The binder covered a mostly helical patch on its target, an HTH luxR-type domain-containing protein. This surface mixed small side chains, which let a partner helix come close, with a tyrosine ring, a methionine, the long arms of lysine and arginine, and several groups able to form hydrogen bonds. All the structures and outcomes described here were computed, and none was measured in an experiment.

Target sequence: MSARPARPPATYLDLTPAQVRIAQKVAEGKSTYAIASDLTITAGTINVQMKHCGQKLGVSGRAAVVHACYVTGQLKRPGKAAFPETLSDAETETWRMIATGATSKDYADRARISRDEALQRIRALRQRVRAHNDPHLVTLGWTYGVIDESLVEMISGTVLRALAPA

Starting minibinder, 64 residues long: MKITKDEAYEGTFEFVFNNPELKGAKLAAFIAARKKQLREAAERGDLDPKDLEIVLADIDKHYN

Here is the predicted structure of the unmutated complex.
């Protein structure tokens, strides 16, 4: 049996320019309404394009797509800054759960807390760091160094090899 | 409790995106319940009627 190419070329998995424009605005914490207005597209188109980004990156959820974009270099990583206050272990764990695409139920199960407590931890963290939404929280996590390119458990090795920079 | 236009979009479009198991009949049921919730919020004065109109139009455009 002759070998045949089983994997797509690396450029096949790159986000299109349109996908990068949408993903960048999502990463900046812009609302769906603001993105649709800025780009003259619909809320539905944003969801379709973000779904395609997730399919290319092998992740699900807007926050996880943004994190995977930073890991794989599909978006330029934000400049680093120090957060001026001490962050708790629970806050760091909340950030990691959001970046990996964990649902509030997944977070609750893994931390052995109620779903209501998981939701409250997410809301409290977003409020404390002034994150507009979960994707923005991911970007702030990269800015403050709470999360970085070592957080890859949700991204397949195939995608990492195809896209990640040297 | 007041609901901004952005929160109305987040609880609809972003919620559906982040919950991919919402398909077919489950999605239709969620959308129907969400539209009812948003209308009731506007009736209470918790959502601006102009924002309700905009969000409902987008929901119908995409999910109708």
């Amino acid at each position: 049996m002759s070998a045949r190419p089983a994997r797509p070329p690396a450029t096949y998995l790159d986000l299109t320019p349109a996908q990068v424009r949408i993903a960048q605005k999502v990463a900046e914490g812009k609302s769906t309404y603001a993105i649709a207005s800025d780009l003259t597209i619909t809320a539905g188109t944003i969801n379709v394009q973000m779904k395609h980004c997730g399919q290319k990156l092998g992740v699900s959820g807007r926050a996880a797509v943004v994190h995977a974009c930073y890991v794989t270099g599909q978006l330029k990583r934000p400049g680093k800054a120090a957060f001026p206050e001490t962050l708790s272990d629970a806050e760091t764990e909340t950030w990691r759960m959001i970046a990996t695409g964990a649902t509030s139920k997944d977070y609750a199960d893994r931390a052995r807390i109620s779903r209501d407590e998981a939701l409250q931890r997410i809301r409290a963290l977003r409020q404390r760091v002034r994150a507009h939404n979960d994707p923005h929280l991911v970007t702030l996590g990269w800015t403050y160094g709470v999360i970085d390119e070592s957080l890859v458990e949700m991204i397949s090795g195939t995608v990492l090899r195809a896209l990640a920079p040297a | 409790m007041k609901i901004t236009k952005d929160e109305a979009y987040e609880g609809t479009f972003e919620f559906v995106f982040n919950n991919p198991e919402l398909k077919g009949a489950k999605l239709a049921a969620f959308i129907a319940a969400r539209k009812k919730q948003l209308r009731e919020a506007a009736e209470r004065g918790d959502l601006d009627p102009k924002d309700l109109e905009i969000v409902l139009a987008d929901i119908d455009k995409h999910y109708n």

Most of the starting interface came from the binder's first helix. Its Lys5 and Tyr9 lay against target Tyr33, its Asp6 hydrogen-bonded to target Ser31, and its Glu10 formed a salt bridge with target Arg126. Farther along, binder Phe13, Glu14, Phe17 and Asn18 faced the area around target Asn47 and Arg62. Each candidate was made from the best design so far and compared with it, and replacements were carried forward only if the candidate came out ahead.

The first candidate carried N18L, and computed binding went down sharply. Asn18, near the end of the binder's first helix, had hydrogen-bonded to the backbone of target Arg62. Leucine is similar in size, but its side chain cannot make that bond, which may be why no reliable bound arrangement emerged.

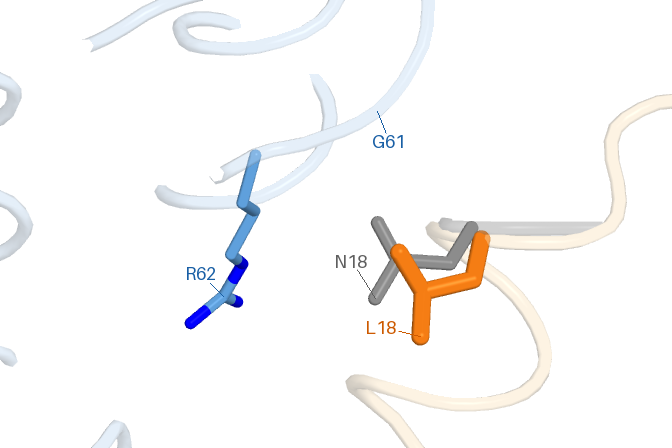
N18L overlaid on the earlier pose near target Gly61 and Arg62, with the old side chain gray, the new one orange and target residues blue. In every panel, a dashed line is a polar contact in that particular model; the discussion ignores those that don't recur across predictions.

Next came E14A, which was predicted to be highly advantageous. Binder Glu14 had made a hydrogen bond to target Thr32 and a salt bridge with target Arg62, whereas alanine only grazed the two. Meanwhile binder Glu10, a helical turn away, settled against target Ser31 and gained hydrogen bonds to the side chain and backbone of Thr32. The smaller residue may have made room for its neighbor to fit better. This became the best design so far.

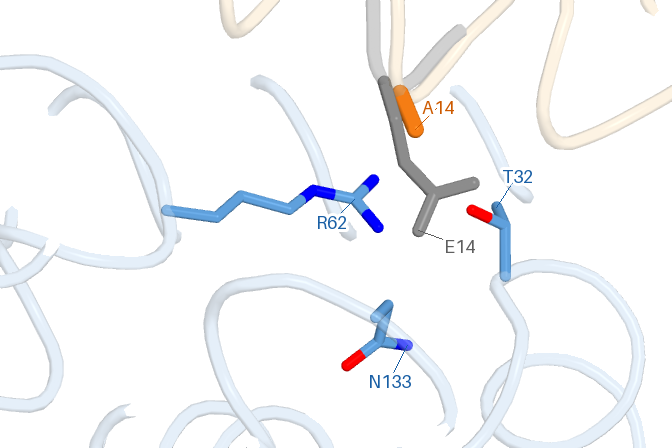
E14A with target Thr32, Arg62 and Asn133.

With K5A, computed binding fell a long way. In the best design so far, Lys5, early in the first helix, both rested on target Tyr33 and hydrogen-bonded to it. Lysine offers a hydrocarbon stem for the ring and an amino group for the hydroxyl. Alanine probably could do neither job, and the binder's placement became uncertain.

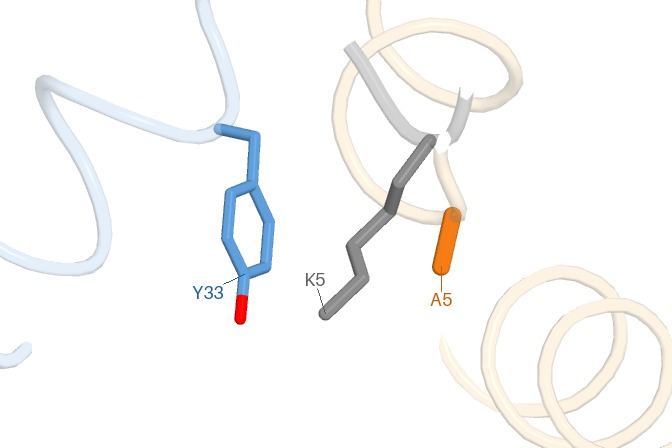
K5A overlaid on the earlier pose beside target Tyr33.

The replacement F13A was predicted to be severely damaging. Binder Phe13 had pressed against target Ala43 while its backbone hydrogen-bonded to target Asn47. No dependable complex was modelled without the ring. With alanine already at position 14, a second small residue may have left too little surface in the middle of the helix.

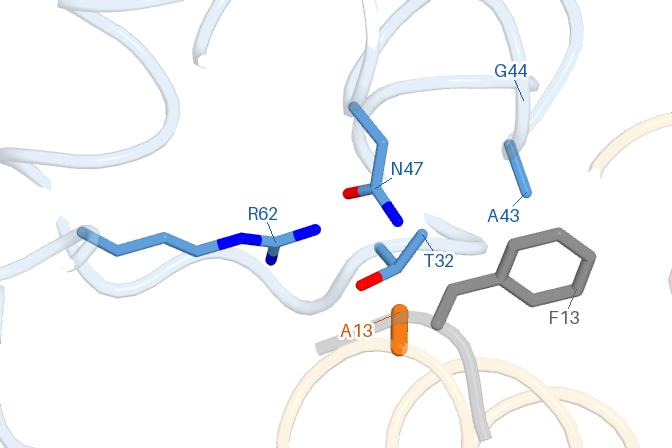
F13A overlaid on the earlier pose near target Thr32, Ala43, Asn47 and Arg62.

In the loop after the first helix, P20F sent computed binding steeply down. Binder Pro20 had only brushed target Ser60, so lost contact hardly explained why the candidate lacked a convincing docked position. Proline's rigidity may have shaped the loop, or the phenyl ring may have been too bulky there.

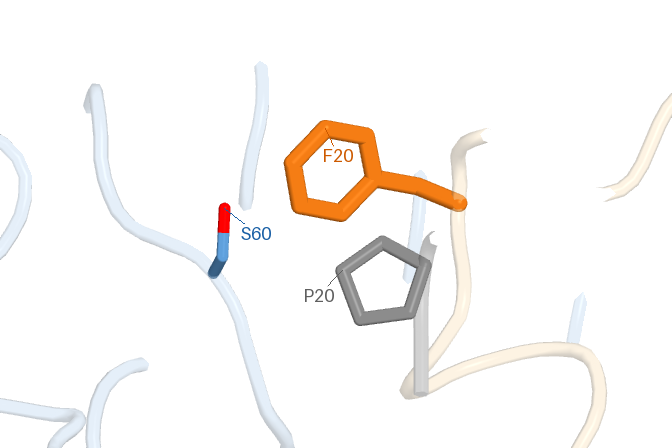
P20F beside target Ser60.

K5N and K61S were tried together, and the pair was predicted to be very damaging. The binder could no longer be placed with confidence. Its Lys61, in the third helix, had made only glancing contact with target Thr42, while Lys5 had engaged target Tyr33 closely. Asparagine's shorter reach was therefore a plausible cause, though the two effects could not be separated.

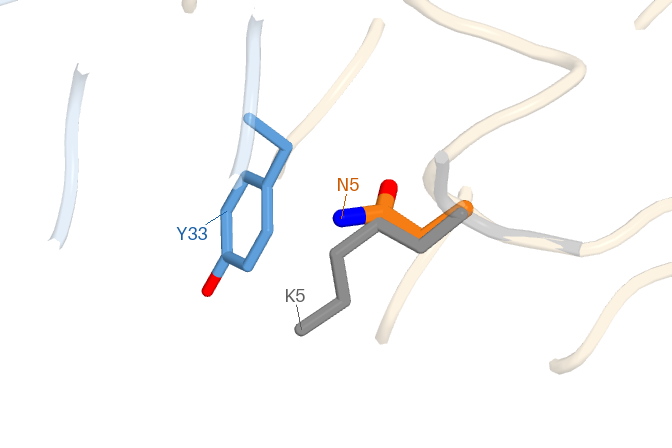
K5N overlaid on the earlier pose next to target Tyr33.

Another candidate combined K5Y with F17E, and computed binding dropped heavily, leaving no trustworthy pose. Binder Phe17 had nestled among target Asn47, Met50, Lys51, Gly61 and Arg62. Although two of these are positively charged, their hydrocarbon stems and the methionine probably suited a ring better than a carboxylate. Losing the lysine beside target Tyr33 could also have contributed.

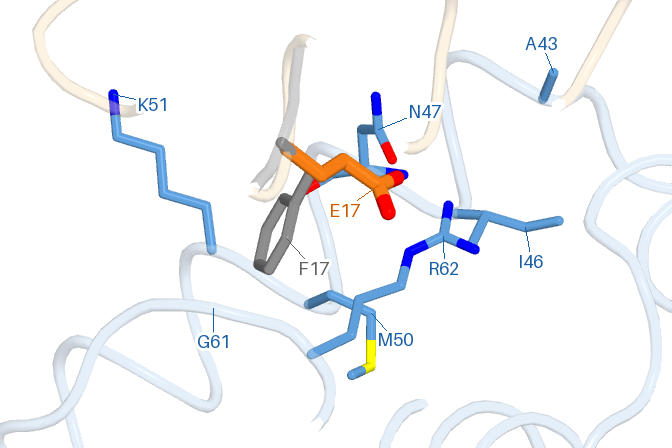
F17E overlaid on the earlier pose among target Asn47, Met50, Lys51, Gly61 and Arg62.

E10D shortened an acidic side chain in the first helix by one carbon, and computed binding went up. Binder Asp10 kept both hydrogen bonds to target Thr32 and the contact with target Ser31, while packing less against Thr32. No new contact explained the gain, but a less flexible side chain may have paid a smaller price for being held still. The best design so far now carried E14A and E10D.

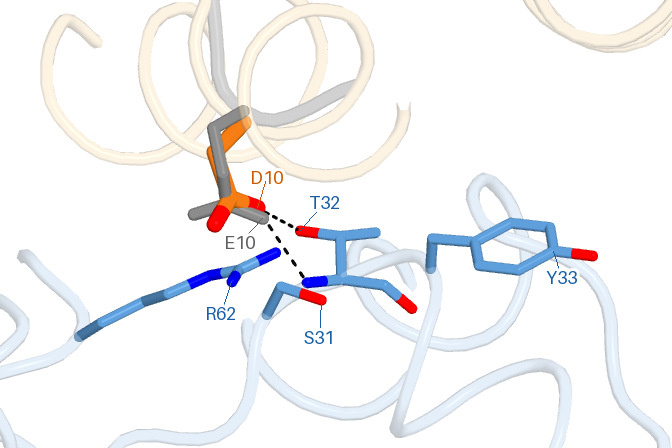
E10D with target Ser31, Thr32, Tyr33 and Arg62.

On this background N18L was tried again, and it was predicted to be strongly damaging. The hydrogen bond to the backbone of target Arg62 disappeared, and the binder adopted a different pose. Its Leu18 now lay against target Ile122 and Arg123, with a hydrogen bond from its backbone to target Arg126. These new contacts apparently did not make up for leaving the original arrangement.

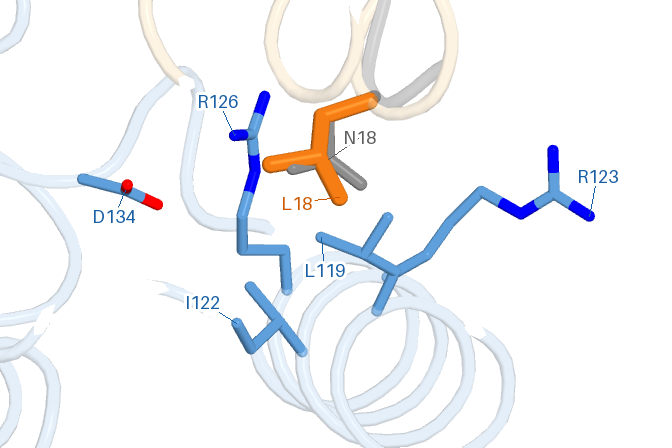
N18L near target Ile122, Arg123 and Arg126, with the earlier binder overlaid on this candidate's pose.

Adding a single hydroxyl through F17Y lowered computed binding greatly. Binder Tyr17 kept most of the phenylalanine's neighbors and gained a hydrogen bond to the backbone of target Met50, but lost contact with target Asn47. The hydroxyl may have nudged the ring out of place, or cost more to strip of water than its new bond repaid.

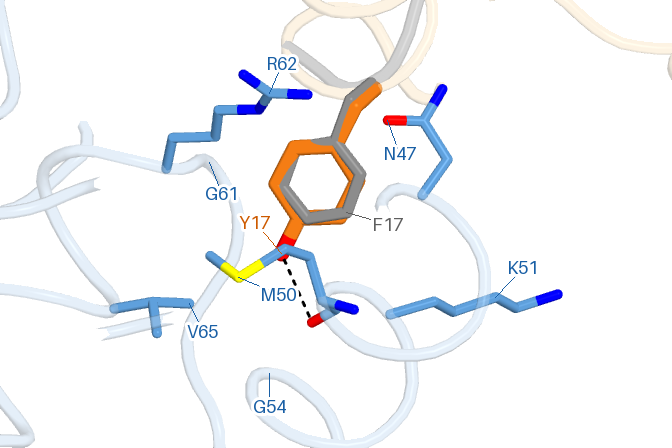
F17Y among target Asn47, Met50, Lys51, Gly61, Arg62 and Val65.

Pairing F13A with N18L was predicted to do major damage. It removed both the binder ring that by then rested on target Thr32 and Ala43 and the amide that bonded to the backbone of target Arg62. The resulting complex was too uncertain to interpret, and either loss, or both, could have been responsible.

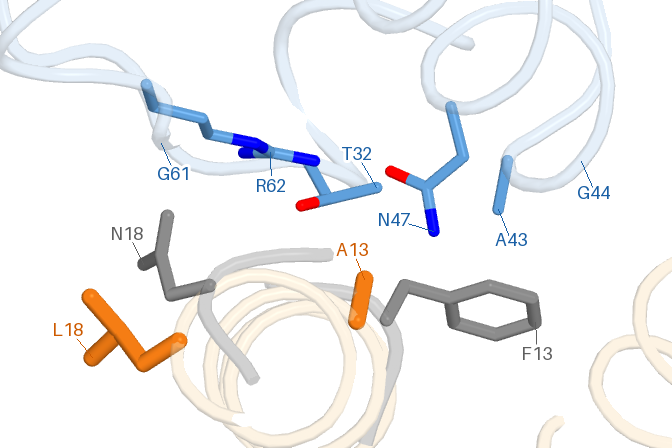
F13A and N18L overlaid on the earlier pose near target Thr32, Ala43, Asn47 and Arg62.

When A14D was combined with F17E, computed binding plunged, and no clear binding mode remained. Binder Ala14 had been sitting against target Arg62, which also bordered the Phe17 site. Two acids near an arginine can look attractive, but shielding charges from water is costly, and here they replaced nonpolar contacts and may also have repelled each other.

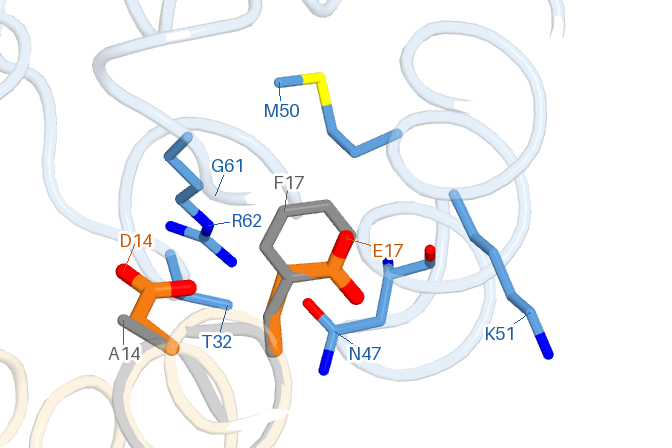
A14D and F17E overlaid on the earlier pose near target Thr32, Met50, Lys51 and Arg62.

The same positions next received A14M and F17L, a combination predicted to be highly damaging. Keeping both nonpolar did not preserve a reliable pose. Leucine may have covered the area around target Met50 less well than a flat ring, or methionine may have fitted poorly beside target Arg62.

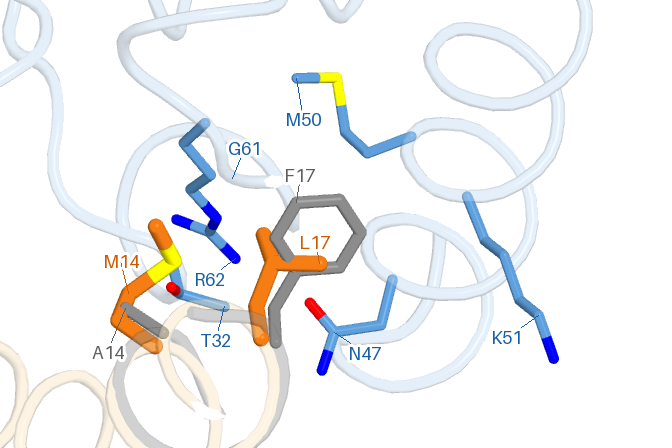
A14M and F17L overlaid on the earlier pose near target Thr32, Met50, Gly61 and Arg62.

With A14V alone, computed binding went far down. Alanine had fitted against target Arg62, whereas the valine candidate had no well-defined place on the target. Valine branches right beside the backbone and is less comfortable in a helix, so its shape may have mattered more than its size.

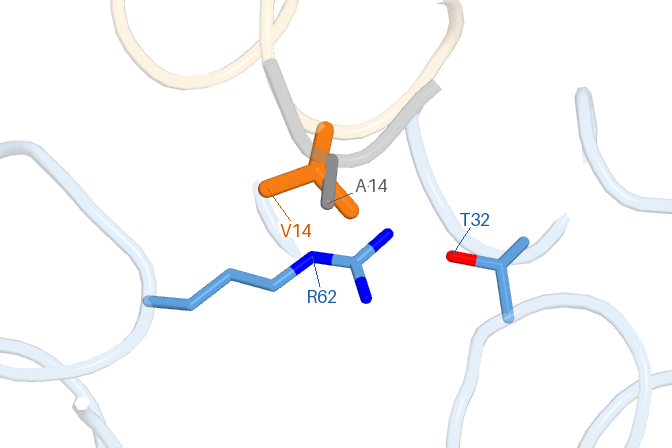
A14V overlaid on the earlier pose beside target Thr32 and Arg62.

Reversing a charge with K5E was predicted to be very damaging. Binder Glu5 still leaned on target Tyr33, but the hydrogen bond that lysine had made was gone. Touching the ring was evidently not enough here, and an extra negative charge next to binder Asp6 may also have been unfavorable.

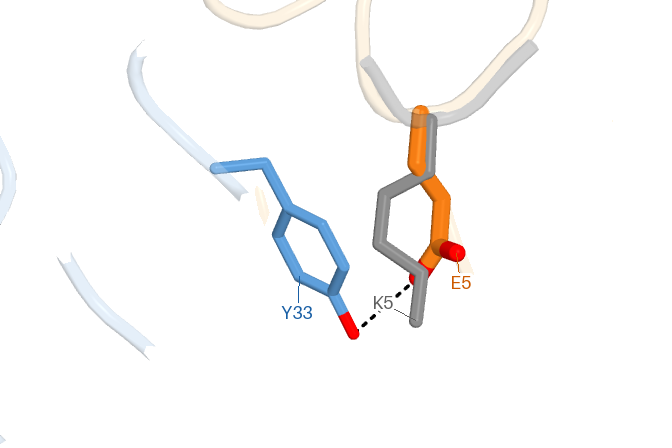
K5E beside target Tyr33.

F13A together with A14E was predicted to be advantageous, and both replacements were kept. Binder Ala13 only skimmed target Asn47 and Arg62, while the restored Glu14 lay against Arg62 without its original salt bridge. Elsewhere, binder Asp6 reached target Tyr33, binder Tyr9 gained a hydrogen bond to target Asn47, and binder Phe17 traded contact with Asn47 for target Ser60. The hydrogen bonds from binder Lys5 and Asn18 were lost. Since F13A had fared badly beside Ala14, the two positions seemed coupled, perhaps working best with one large side chain between them.

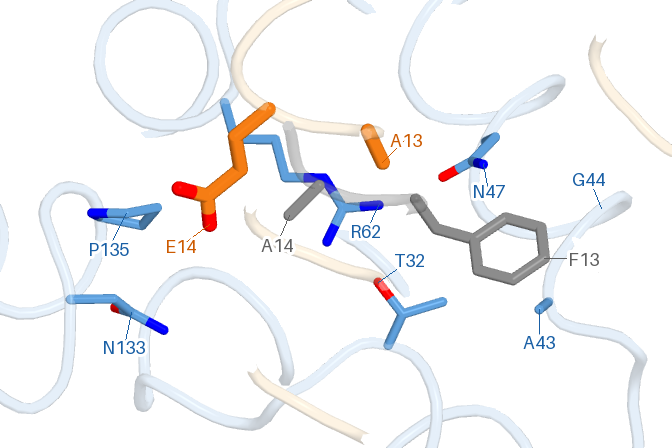
F13A and A14E with target Thr32, Ala43, Asn47 and Arg62.

That candidate was the best overall, with computed binding far above that of the starting design. Because position 14 had returned to glutamate, its only net replacements were E10D and F13A, and its interface was predicted with confidence.

Final sequence: MKITKDEAYDGTAEFVFNNPELKGAKLAAFIAARKKQLREAAERGDLDPKDLEIVLADIDKHYN

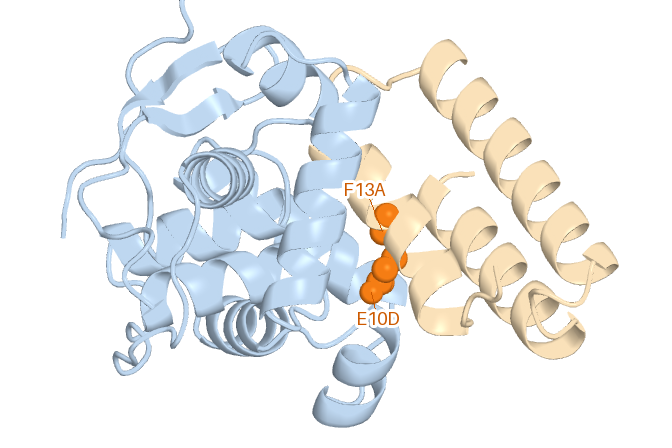
The whole final complex, with the target pale blue, the binder pale orange and side chains that differ from the start as orange spheres.

For this target, the predictions favored a helix held at both ends. At one end, binder Lys5 and Tyr9 lay against target Tyr33, with Tyr9 also bonding to target Asn47, while the short acids Asp6 and Asp10 hydrogen-bonded to target Ser31 and Thr32, respectively. At the other, they favored a plain phenylalanine at binder position 17, set among target Met50, Lys51, Ser60, Gly61, Arg62 and Val65, with binder Asn18 and Pro20 retained nearby. The third helix lent support, placing Val55 and Asp58 on target Tyr33 and His62 on target Asn47, although these positions were never varied.

In the middle, the favored pairs at binder positions 13 and 14 were phenylalanine with alanine or, better still alongside Asp10, alanine with glutamate. The predictions argued against alanine at both, valine at 14, alanine or glutamate at 5, tyrosine at 17, leucine at 18 and phenylalanine at 20. Glutamate and leucine at 17 were also disfavored, though only tested alongside other replacements. Overall, they favored keeping the two ends of the helix anchored and choosing the residues between them together.